# Interface replacements in a minibinder against UniProt O13629

Target, the protein with UniProt accession O13629: MLEAVTNPKSSLATFSKQLNGLLQAKVVVCKSVNPYFNLALENYLYENSTAKHCLLLYTNSPSVIIGRNQNPWVEANVKLCRDNFVNIIRRKSGGGTVFHDFGNLNYSVLMNREEFSHTENASIMIQALRNLGVHARLNQRHDIVLAQSQRKISGSAYKISRNRCYHHGTMLLNSDLEGVREYLRSPSTGILSKGVSSTRSPVSNTKLLKAEFIKQVISCFLLHKSHSTTTKPLSKPRASSKRLYDIEPKSVITLEQNDLLGVPSILKAVNELQSWEWTFGQTPSFKQHLESTELSVSMDISVVHGRLEKVIFSTPNATLEHELSSIPWTGLCYESGFANTFLISGIHSKEAISILKWISDSI

Starting minibinder: DPEEKAWELAEKAFELLRKGDFDEAVRMLQDAIQTARDIGDKEMQAVALSALGLAYERLGDLQRAMDYLEQAIRVAEQTNDERLIELIKYALEWVKKEQ

Predicted complex (target, then binder):
């Protein structure tokens, strides 16, 4: 733990051996609930793992994960997330918005491109579910659904490049399905955005214990991949699935965030994912139109890289319009309550104060 | 002039806060608050405390945000600036709103 401080050479040799073991592992179970670390780790294994197939399992603390080209102010209630310690994270891949919490398990299978199959990993998950008494099937959209209710319990996505790919998804075990609706319901009005929109499906929990599901997934994964050189279907050894996990214990690594503090590329990726400039600043440019009939004013906002680019007021009162336009709007972060600092830090007419309050209540 | 420098520091801190430079804004506001105490400028002290409260709201620390805004109100009530008192009270109620 503090060995590197007292004996750097010994700690470096131990760390290098642990890192080499990680890059050869067939299964990595990550204990961190830090979504920034877990997403950075997935990309690190995707780029550097030498295993033919690598299964990564992790859980995130409550998080809204948006796609590369999405608008977080359209896809989520940003202030509600912040006020309830729900992370908002822009991932590096495209696609729609998802919610993660302690009640779901994330799985990622990393492989060479020639090994890609959109149904193979789903069949592994379905077998693990069946071994635990959950009857599920793959639907035409490649979601895993409960056989009786047809409600979605697992969705997935793919990242495919020239040489590597991963198939990752979520398995809903005991997630807060009611909370998902509130965090993903944007309060914003008047936004004109070119960002990618999300598509939502009815969902359900499997109610499985996470530890038992992890054991079954690992067992089914290792059995399936040990037979991958043949076309034979896996046998039905439900009573022996735990035994297969026990056969290959050295190829399964349990990882904590502190084990990788010395990996510069992971630290760099975590810092980038945590930055405001990545999550909010990479938002495609958008516009917003707001009106108040009570105050006889409209406001048009242009937002570039998450910051106000241009703000135009329209009101019959030309003196008021000039006063509002003299406020230095350009460059300010687009977020709830940004007008409050102008209320306190200046002398404004009563009419301008009313409009600044209206802005604070509307954005 | 110490009083003029203190107000310039507060105005710079508001600019940083609006542009999202919260750590630097907080440090600058702490200096502004101490300067205001040293010279007896209650209006500046209330304004700087209010800005610090808004900075913590932006950082997601609602308890500190409310604590600093409440401190700002108490200081502002010593100034007879009724407009400042009302605006700080508005900011506190805005911070207290649930989404």
């Amino acid at each position: 733990m503090l060995e590197a401080v007292t004996n750097p050479k010994s700690s470096l040799a131990t760390f290098s051996k642990q890192l080499n073991g990680l890059l050869q592992a067939k299964v990595v179970v990550c204990k961190s609930v830090n979504p920034y670390f877990n997403l950075a780790l997935e990309n690190y294994l995707y780029e550097n793992s030498t295993a033919k197939h690598c299964l990564l399992l992790y859980t995130n603390s409550p998080s809204v994960i948006i796609g590369r080209n999405q608008n977080p102010w359209v896809e989520a209630n940003v202030k509600l997330c912040r006020d309830n310690f729900v992370n908002i994270i822009r991932r590096k891949s495209g696609g729609g918005t998802v919610f993660h919490d302690f009640g779901n398990l994330n799985y990622s299978v990393l492989m060479n491109r020639e090994e890609f199959s959109h149904t193979e990993n789903a069949s592994i998950m379905i077998q693990a579910l069946r071994n635990l008494g959950v009857h599920a099937r793959l639907n035409q959209r490649h979601d895993i659904v409960l056989a009786q209710s047809q409600r979605k319990i697992s969705g997935s996505a793919y990242k495919i490049s020239r040489n590597r790919c991963y198939h990752h998804g979520t398995m809903l075990l005991n997630s807060d399905l009611e909370g998902v609706r509130e965090y993903l319901r944007s309060p914003s009005t008047g936004i004109l955005s070119k960002g990618v929109s999300s598509t939502r499906s009815p969902v359900s929990n499997t109610k499985l214990l996470k530890a038992e599901f992890i054991k079954q997934v690992i067992s089914c994964f290792l059995l399936h991949k040990s037979h991958s050189t043949t076309t034979k279907p896996l046998s039905k050894p439900r009573a022996s699935s735990k035994r297969l996990y026990d056969i290959e214990p050295k190829s399964v690594i349990t990882l904590e965030q502190n084990d990788l503090l010395g990996v510069p590329s992971i630290l760099k990726a975590v810092n980038e994912l945590q930055s405001w400039e990545w999550t909010f600043g990479q938002t495609p440019s958008f516009k917003q139109h707001l009106e108040s009939t009570e105050l006889s004013v409209s406001m048009d906002i242009s937002v570039v890289h998450g910051r106000l680019e241009k703000v135009i007021f329209s009101t019959p009162n030309a003196t008021l319009e000039h006063e509002l336009s003299s406020i230095p709007w350009t460059g300010l972060c687009y977020e709830s309550g940004f007008a409050n600092t102008f209320l306190i830090s200046g002398i404004h007419s009563k009419e301008a104060i009313s409009i600044l309050k209206w802005i604070s209540d509307s954005i | 002039d110490p009083e003029e420098k203190a107000w310039e520091l507060a105005e710079k801190a508001f600019e940083l806060l609006r542009k999202g430079d919260f750590d630097e804004a907080v440090r600058m506001l702490q200096d502004a608050i101490q300067t205001a105490r040293d010279i007896g400028d209650k209006e500046m002290q209330a304004v700087a405390l209010s800005a610090l409260g808004l900075a913590y709201e932006r950082l997601g620390d609602l308890q500190r945000a409310m604590d600093y805004l409440e401190q700002a109100i108490r200081v502002a009530e010593q100034t007879n600036d009724e407009r400042l008192i009302e605006l700080i009270k508005y900011a506190l109620e805005w911070v207290k709103k649930e989404q």

All structures and binding effects were computed rather than measured, and may be mistaken.

## The contacts around target Glu335 and His348

The first variant carried R58W in binder helix 3, where Arg58 had rested against target Glu335 and formed a salt bridge with it. It was predicted to bind far worse than the starting design. The binder could not be placed reliably, so no contacts could be assigned to Trp58. Exchanging a charge partner of Glu335 for a bulky neutral ring was the likely cause.

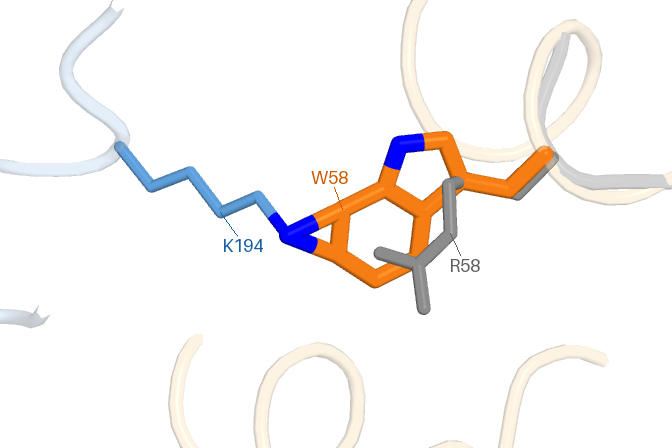
R58W near target Lys194, with the old binder overlaid on the new pose (old side chain gray, new one orange, target blue). The close-ups each come from a single predicted structure, whose polar contacts are dashed; a bond that most other predictions lack is treated as absent in the text.

In W7L/E11Y/R83W, only binder Arg83 had held a steady contact, a hydrogen bond to the backbone of target His348. Predicted binding was worse than for the start. Trp83 lay against target Lys350 and Ile353, while Tyr11 grazed target Ile347. The new packing may not have repaid the lost hydrogen bond, although the replacements were not tested separately.

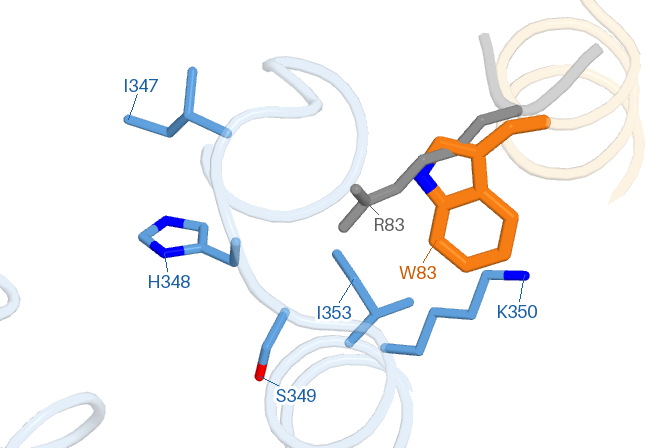
R83W with target Ile347, His348, Ser349, Lys350 and Ile353.

## Binder helix 1 and the surface around target Thr341

L17W enlarged a binder side chain that sat against target Thr341. This variant was predicted to bind worse than the start. Trp17 still met Thr341, but binder Phe14 lost that contact, and binder Arg18 lost its hydrogen bonds to the backbone of target Cys333 and Thr341. The large ring probably pushed its neighbors out of place.

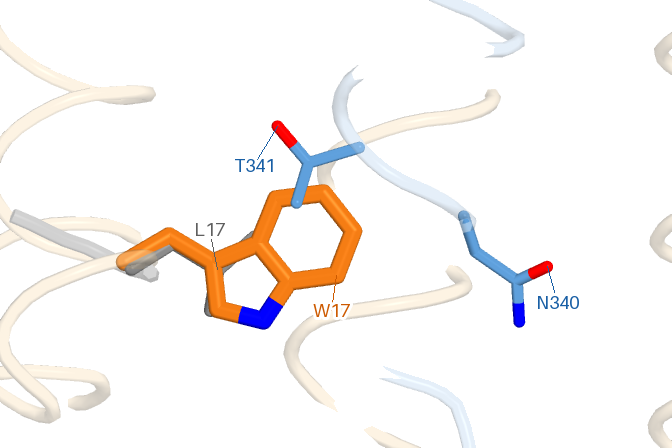
L17W with target Asn340 and Thr341.

Next came L17M/R18M/A91L. Binder Leu17 had touched target Thr341, and Ala91 had no steady partner. Binder Arg18 had lain along target Leu332, Thr341 and Phe342, hydrogen bonding to Cys333, Thr341 and Ser345. The variant was predicted to bind better and became the best design so far. Met17 only brushed Thr341, Met18 kept the packing on Leu332 and Phe342, and Leu91 reached target Asn340. Binder Phe14 also gained target Ile344. Improved packing may have outweighed the lost hydrogen bonds, but no single replacement could be credited.

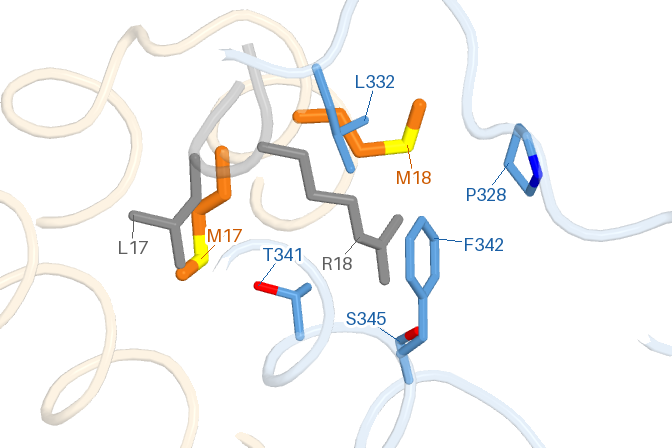
R18M and L17M with target Pro328, Leu332, Thr341, Phe342 and Ser345.

M17F/M18R/L91A altered the same binder positions, which now contacted target Thr341 (lightly), Leu332 and Phe342, and Asn340, respectively. It was predicted to bind far worse than the best design so far and was dropped. Phe17 pressed against Thr341, and Arg18 regained the backbone bond to target Cys333, but Ala91 only skimmed target Ile344. As with Trp17, binder Phe14 lost Thr341. Both an aromatic ring at position 17 and the removal of Leu91 were plausible causes.

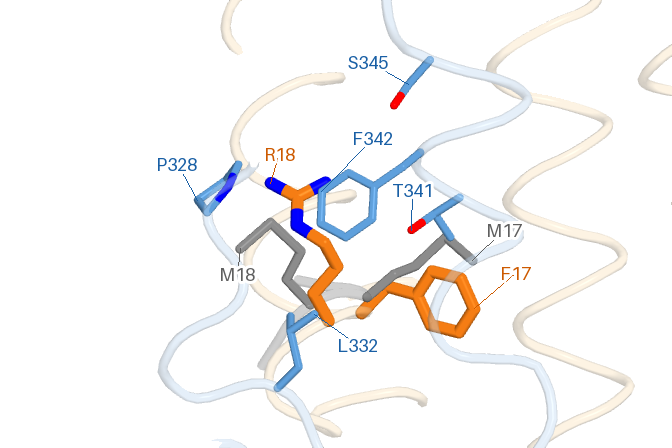
M18R and M17F with target Pro328, Leu332, Thr341, Phe342 and Ser345.

W7R/A10L/M18R/L91V changed binder Trp7 and Ala10, which lacked steady contacts, along with Met18 on target Leu332 and Phe342 and Leu91 on target Asn340. The prediction was for better binding, and all four replacements were carried forward. Arg18 spanned target Pro328, Leu332 and Phe342, while Val91 lightly touched target Asn340, Leu343 and Ile344. Binder Leu54 regained target Thr341. Arginine's long aliphatic stem can pack much as methionine does, so it was unlikely to explain the preceding loss alone. Arg7 and Leu10 made no steady contact, and any contribution from them was presumably indirect.

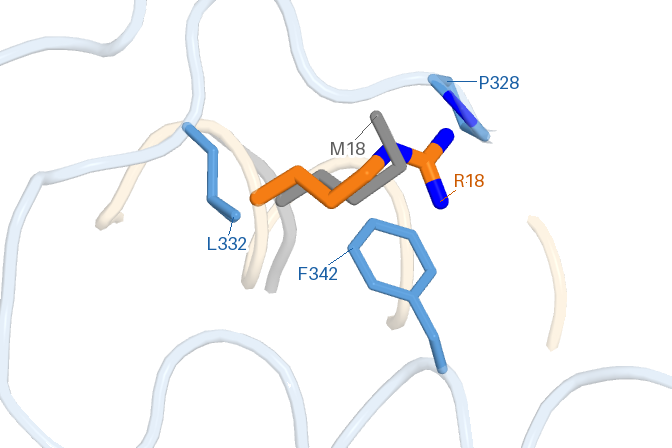
M18R with target Pro328, Leu332 and Phe342.

## The patch around target Asn340 and Ile344

In S50A/L84F/V91L, binder Ser50 had rested on target Ile344, Leu84 had no steady partner, and Val91 had sat loosely over target Asn340, Leu343 and Ile344. Predicted binding was about the same, and the best design so far was retained. Ala50 and Phe84 both met Ile344, and Leu91 settled against Asn340, while binder Leu62 lost target Asp83. These gains and losses may have offset each other.

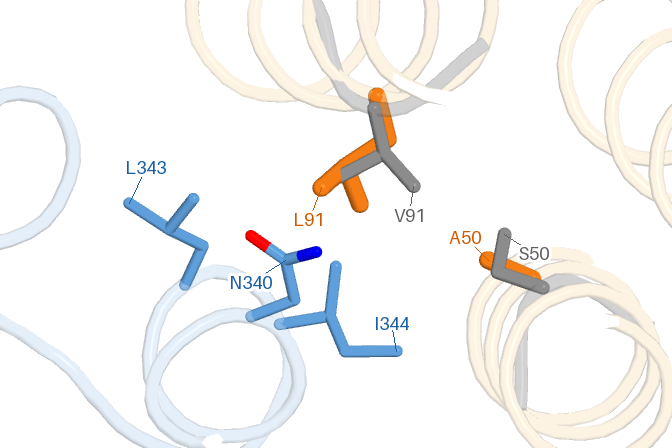
V91L and S50A with target Asn340, Leu343 and Ile344.

E11Y/S50A/V91L repeated the replacements beside target Ile344 and added one at binder Glu11, which had no steady contact. This variant was predicted to bind about as well as the best design so far and was not kept. Leu91 engaged target Asn340 and Ile344, Ala50 grazed Ile344, and Tyr11 found no partner. Binder Arg18 gained hydrogen bonds to the backbone of target Pro328 and Thr330 but left Phe342, and binder Leu54 left Ile344. Contacts appeared to have been traded rather than added.

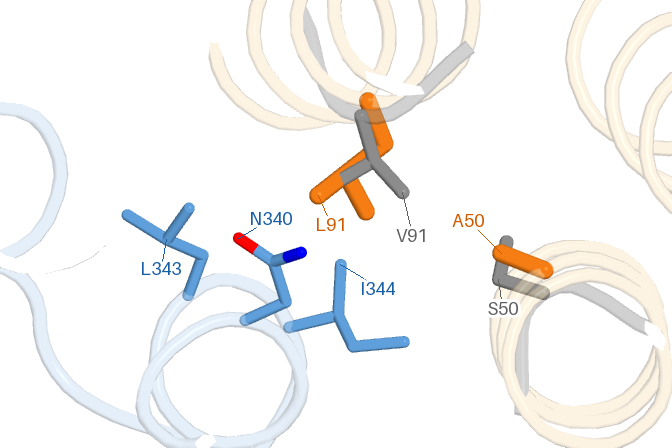
V91L and S50A in the Tyr11 variant, with target Asn340, Leu343 and Ile344.

E11Q/S50A/V91L/E93Q/E98Q combined the same pair with glutamines in place of three binder glutamates, none of which had steadily touched the target. It was predicted to bind slightly better and became the best design so far. Leu91 again covered target Asn340 and Ile344, with Ala50 in marginal contact. Of the glutamines, only Gln98 reached the target, at Lys79, which binder Trp94 no longer touched. Fuller packing and reduced negative charge might each have helped, but the contacts did not identify the source of this small gain.

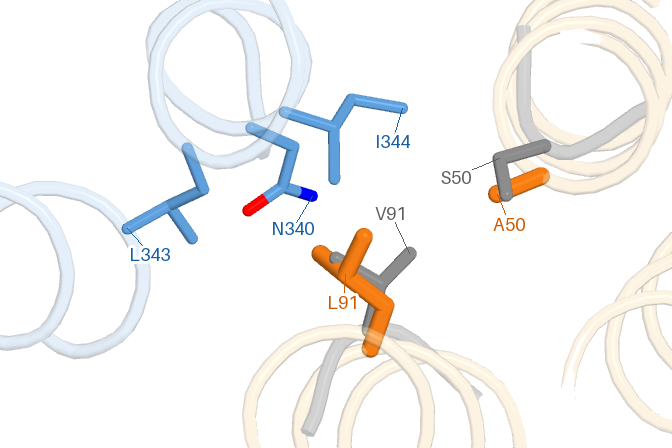
V91L and S50A in the glutamine variant, with target Asn340, Leu343 and Ile344.

## Binder helix 5 and the interface margins

M17N/W94S put small polar residues at two binder sites. Met17 had lain against target Thr341, while Trp94 had covered target Ser336, Gly337 and Ser360 and hydrogen bonded to the Ser360 backbone. Binding was predicted to be far worse, and the variant was discarded. Asn17 scarcely reached Thr341, and Ser94 only brushed target Asn340. The salt bridge from binder Glu57 to target Arg82 and the bond from binder Arg83 to target His348 also disappeared. Serine probably could not replace a broad ring lying over small target residues, although Asn17 may have shared the cost.

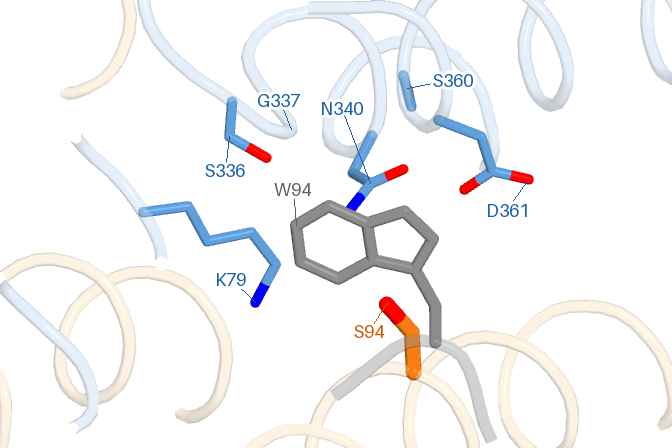
W94S with target Lys79, Ser336, Gly337, Asn340, Ser360 and Asp361.

Q11E/Q93R/Q98E placed charges at the three new binder glutamines, of which only Gln98 had a partner, target Lys79. Predicted binding hardly changed, so the glutamines stayed. Glu98 remained against Lys79, and Glu11 and Arg93 made no steady contact. Binder Lys97 gained a salt bridge to target Asp361, perhaps of little value because water competes for exposed charges.

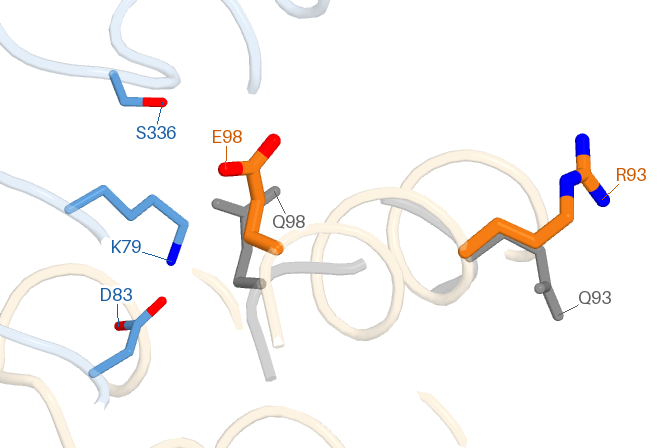
Q98E and Q93R with target Lys79, Asp83 and Ser336.

E4R/E43R reversed charges in binder helices 1 and 3, where neither glutamate had a steady target contact. The variant was predicted to bind about equally well and was not adopted. Neither arginine engaged the target, which probably explained the indifference, although a backbone hydrogen bond appeared between binder Glu57 and target Arg82.

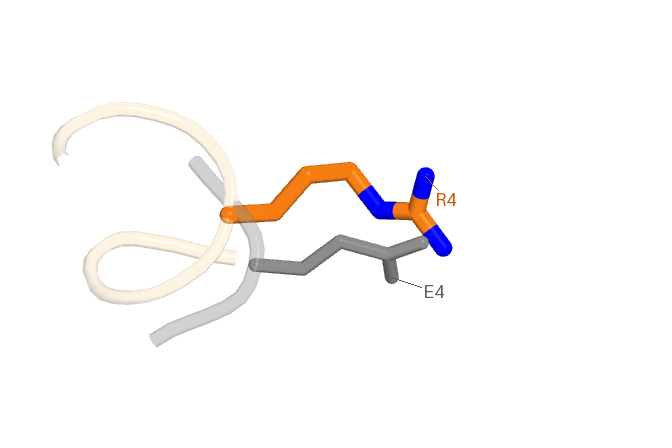
E4R, with no target residue near enough to be drawn.

Q11E/Q93E/Q98E restored the original binder glutamates, including the one at position 98, where glutamine had touched target Lys79. The prediction was essentially unchanged, and the best design so far stood. Glu98 kept the Lys79 contact but lay near the like charge of target Asp83, while binder Trp94 regained Lys79. Because this variant isolated the glutamines, it suggested that together they contributed little.

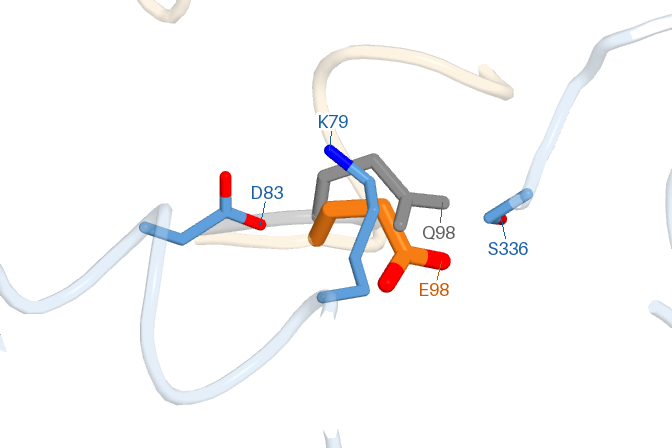
Q98E with target Lys79, Asp83 and Ser336.

Q98W exchanged the binder glutamine resting on target Lys79 for a large aromatic residue. It was predicted to bind neither better nor worse, and Gln98 was retained. Trp98 and binder Trp94 both lay against Lys79, and binder Lys97 paired with target Asp361. With glutamine, glutamate and tryptophan faring alike, position 98 appeared to be a tolerant edge site.

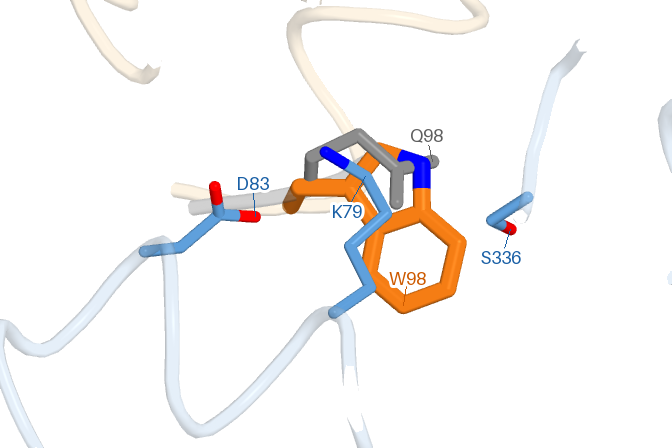
Q98W with target Lys79, Asp83 and Ser336.

## The interface as a whole

The best design overall was the variant made by E11Q/S50A/V91L/E93Q/E98Q. It differed from the start by W7R/A10L/E11Q/L17M/S50A/A91L/E93Q/E98Q and was predicted to bind far better, with a confidently modelled interface.

Final design: DPEEKARELLQKAFELMRKGDFDEAVRMLQDAIQTARDIGDKEMQAVALAALGLAYERLGDLQRAMDYLEQAIRVAEQTNDERLIELIKYLLQWVKKQQ

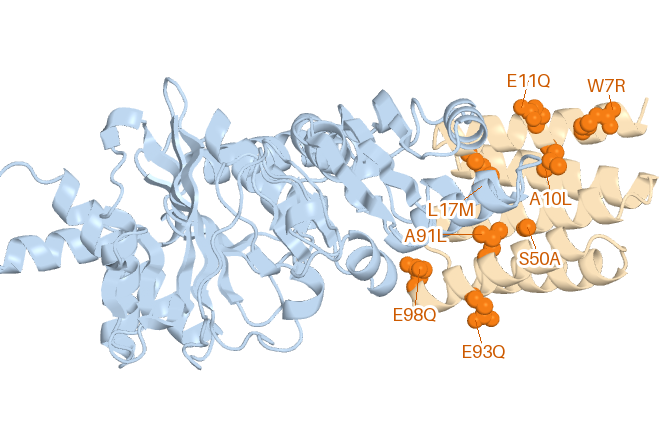
The final complex, with the target pale blue, the binder pale orange and side chains that differ from the start as orange spheres.

The predictions favored nonpolar packing on the target helix from Asn340 to Ile344, supplied by binder Phe14, Met17, Leu54, Leu87, Tyr90 and Leu91. The better designs had flexible methionine at position 17, leucine or valine at 91, and a long side chain, arginine or methionine, at 18 against target Leu332 and Phe342.

Around this core, the predictions favored keeping binder Arg58 paired with target Glu335 and, on evidence from combined replacements, Trp94 over target Gly337 and Ser360 and Arg83 at target His348. Binder Glu57 formed salt bridges with target Lys79 and Arg82, but like Phe14, Leu54, Leu87 and Tyr90 it was never varied. The changes to avoid were aromatic rings at binder position 17, tryptophan at 58 and possibly 83, and small polar residues at 17 and 94 together. Altering peripheral charges or adding bulk at position 98 offered little predicted benefit.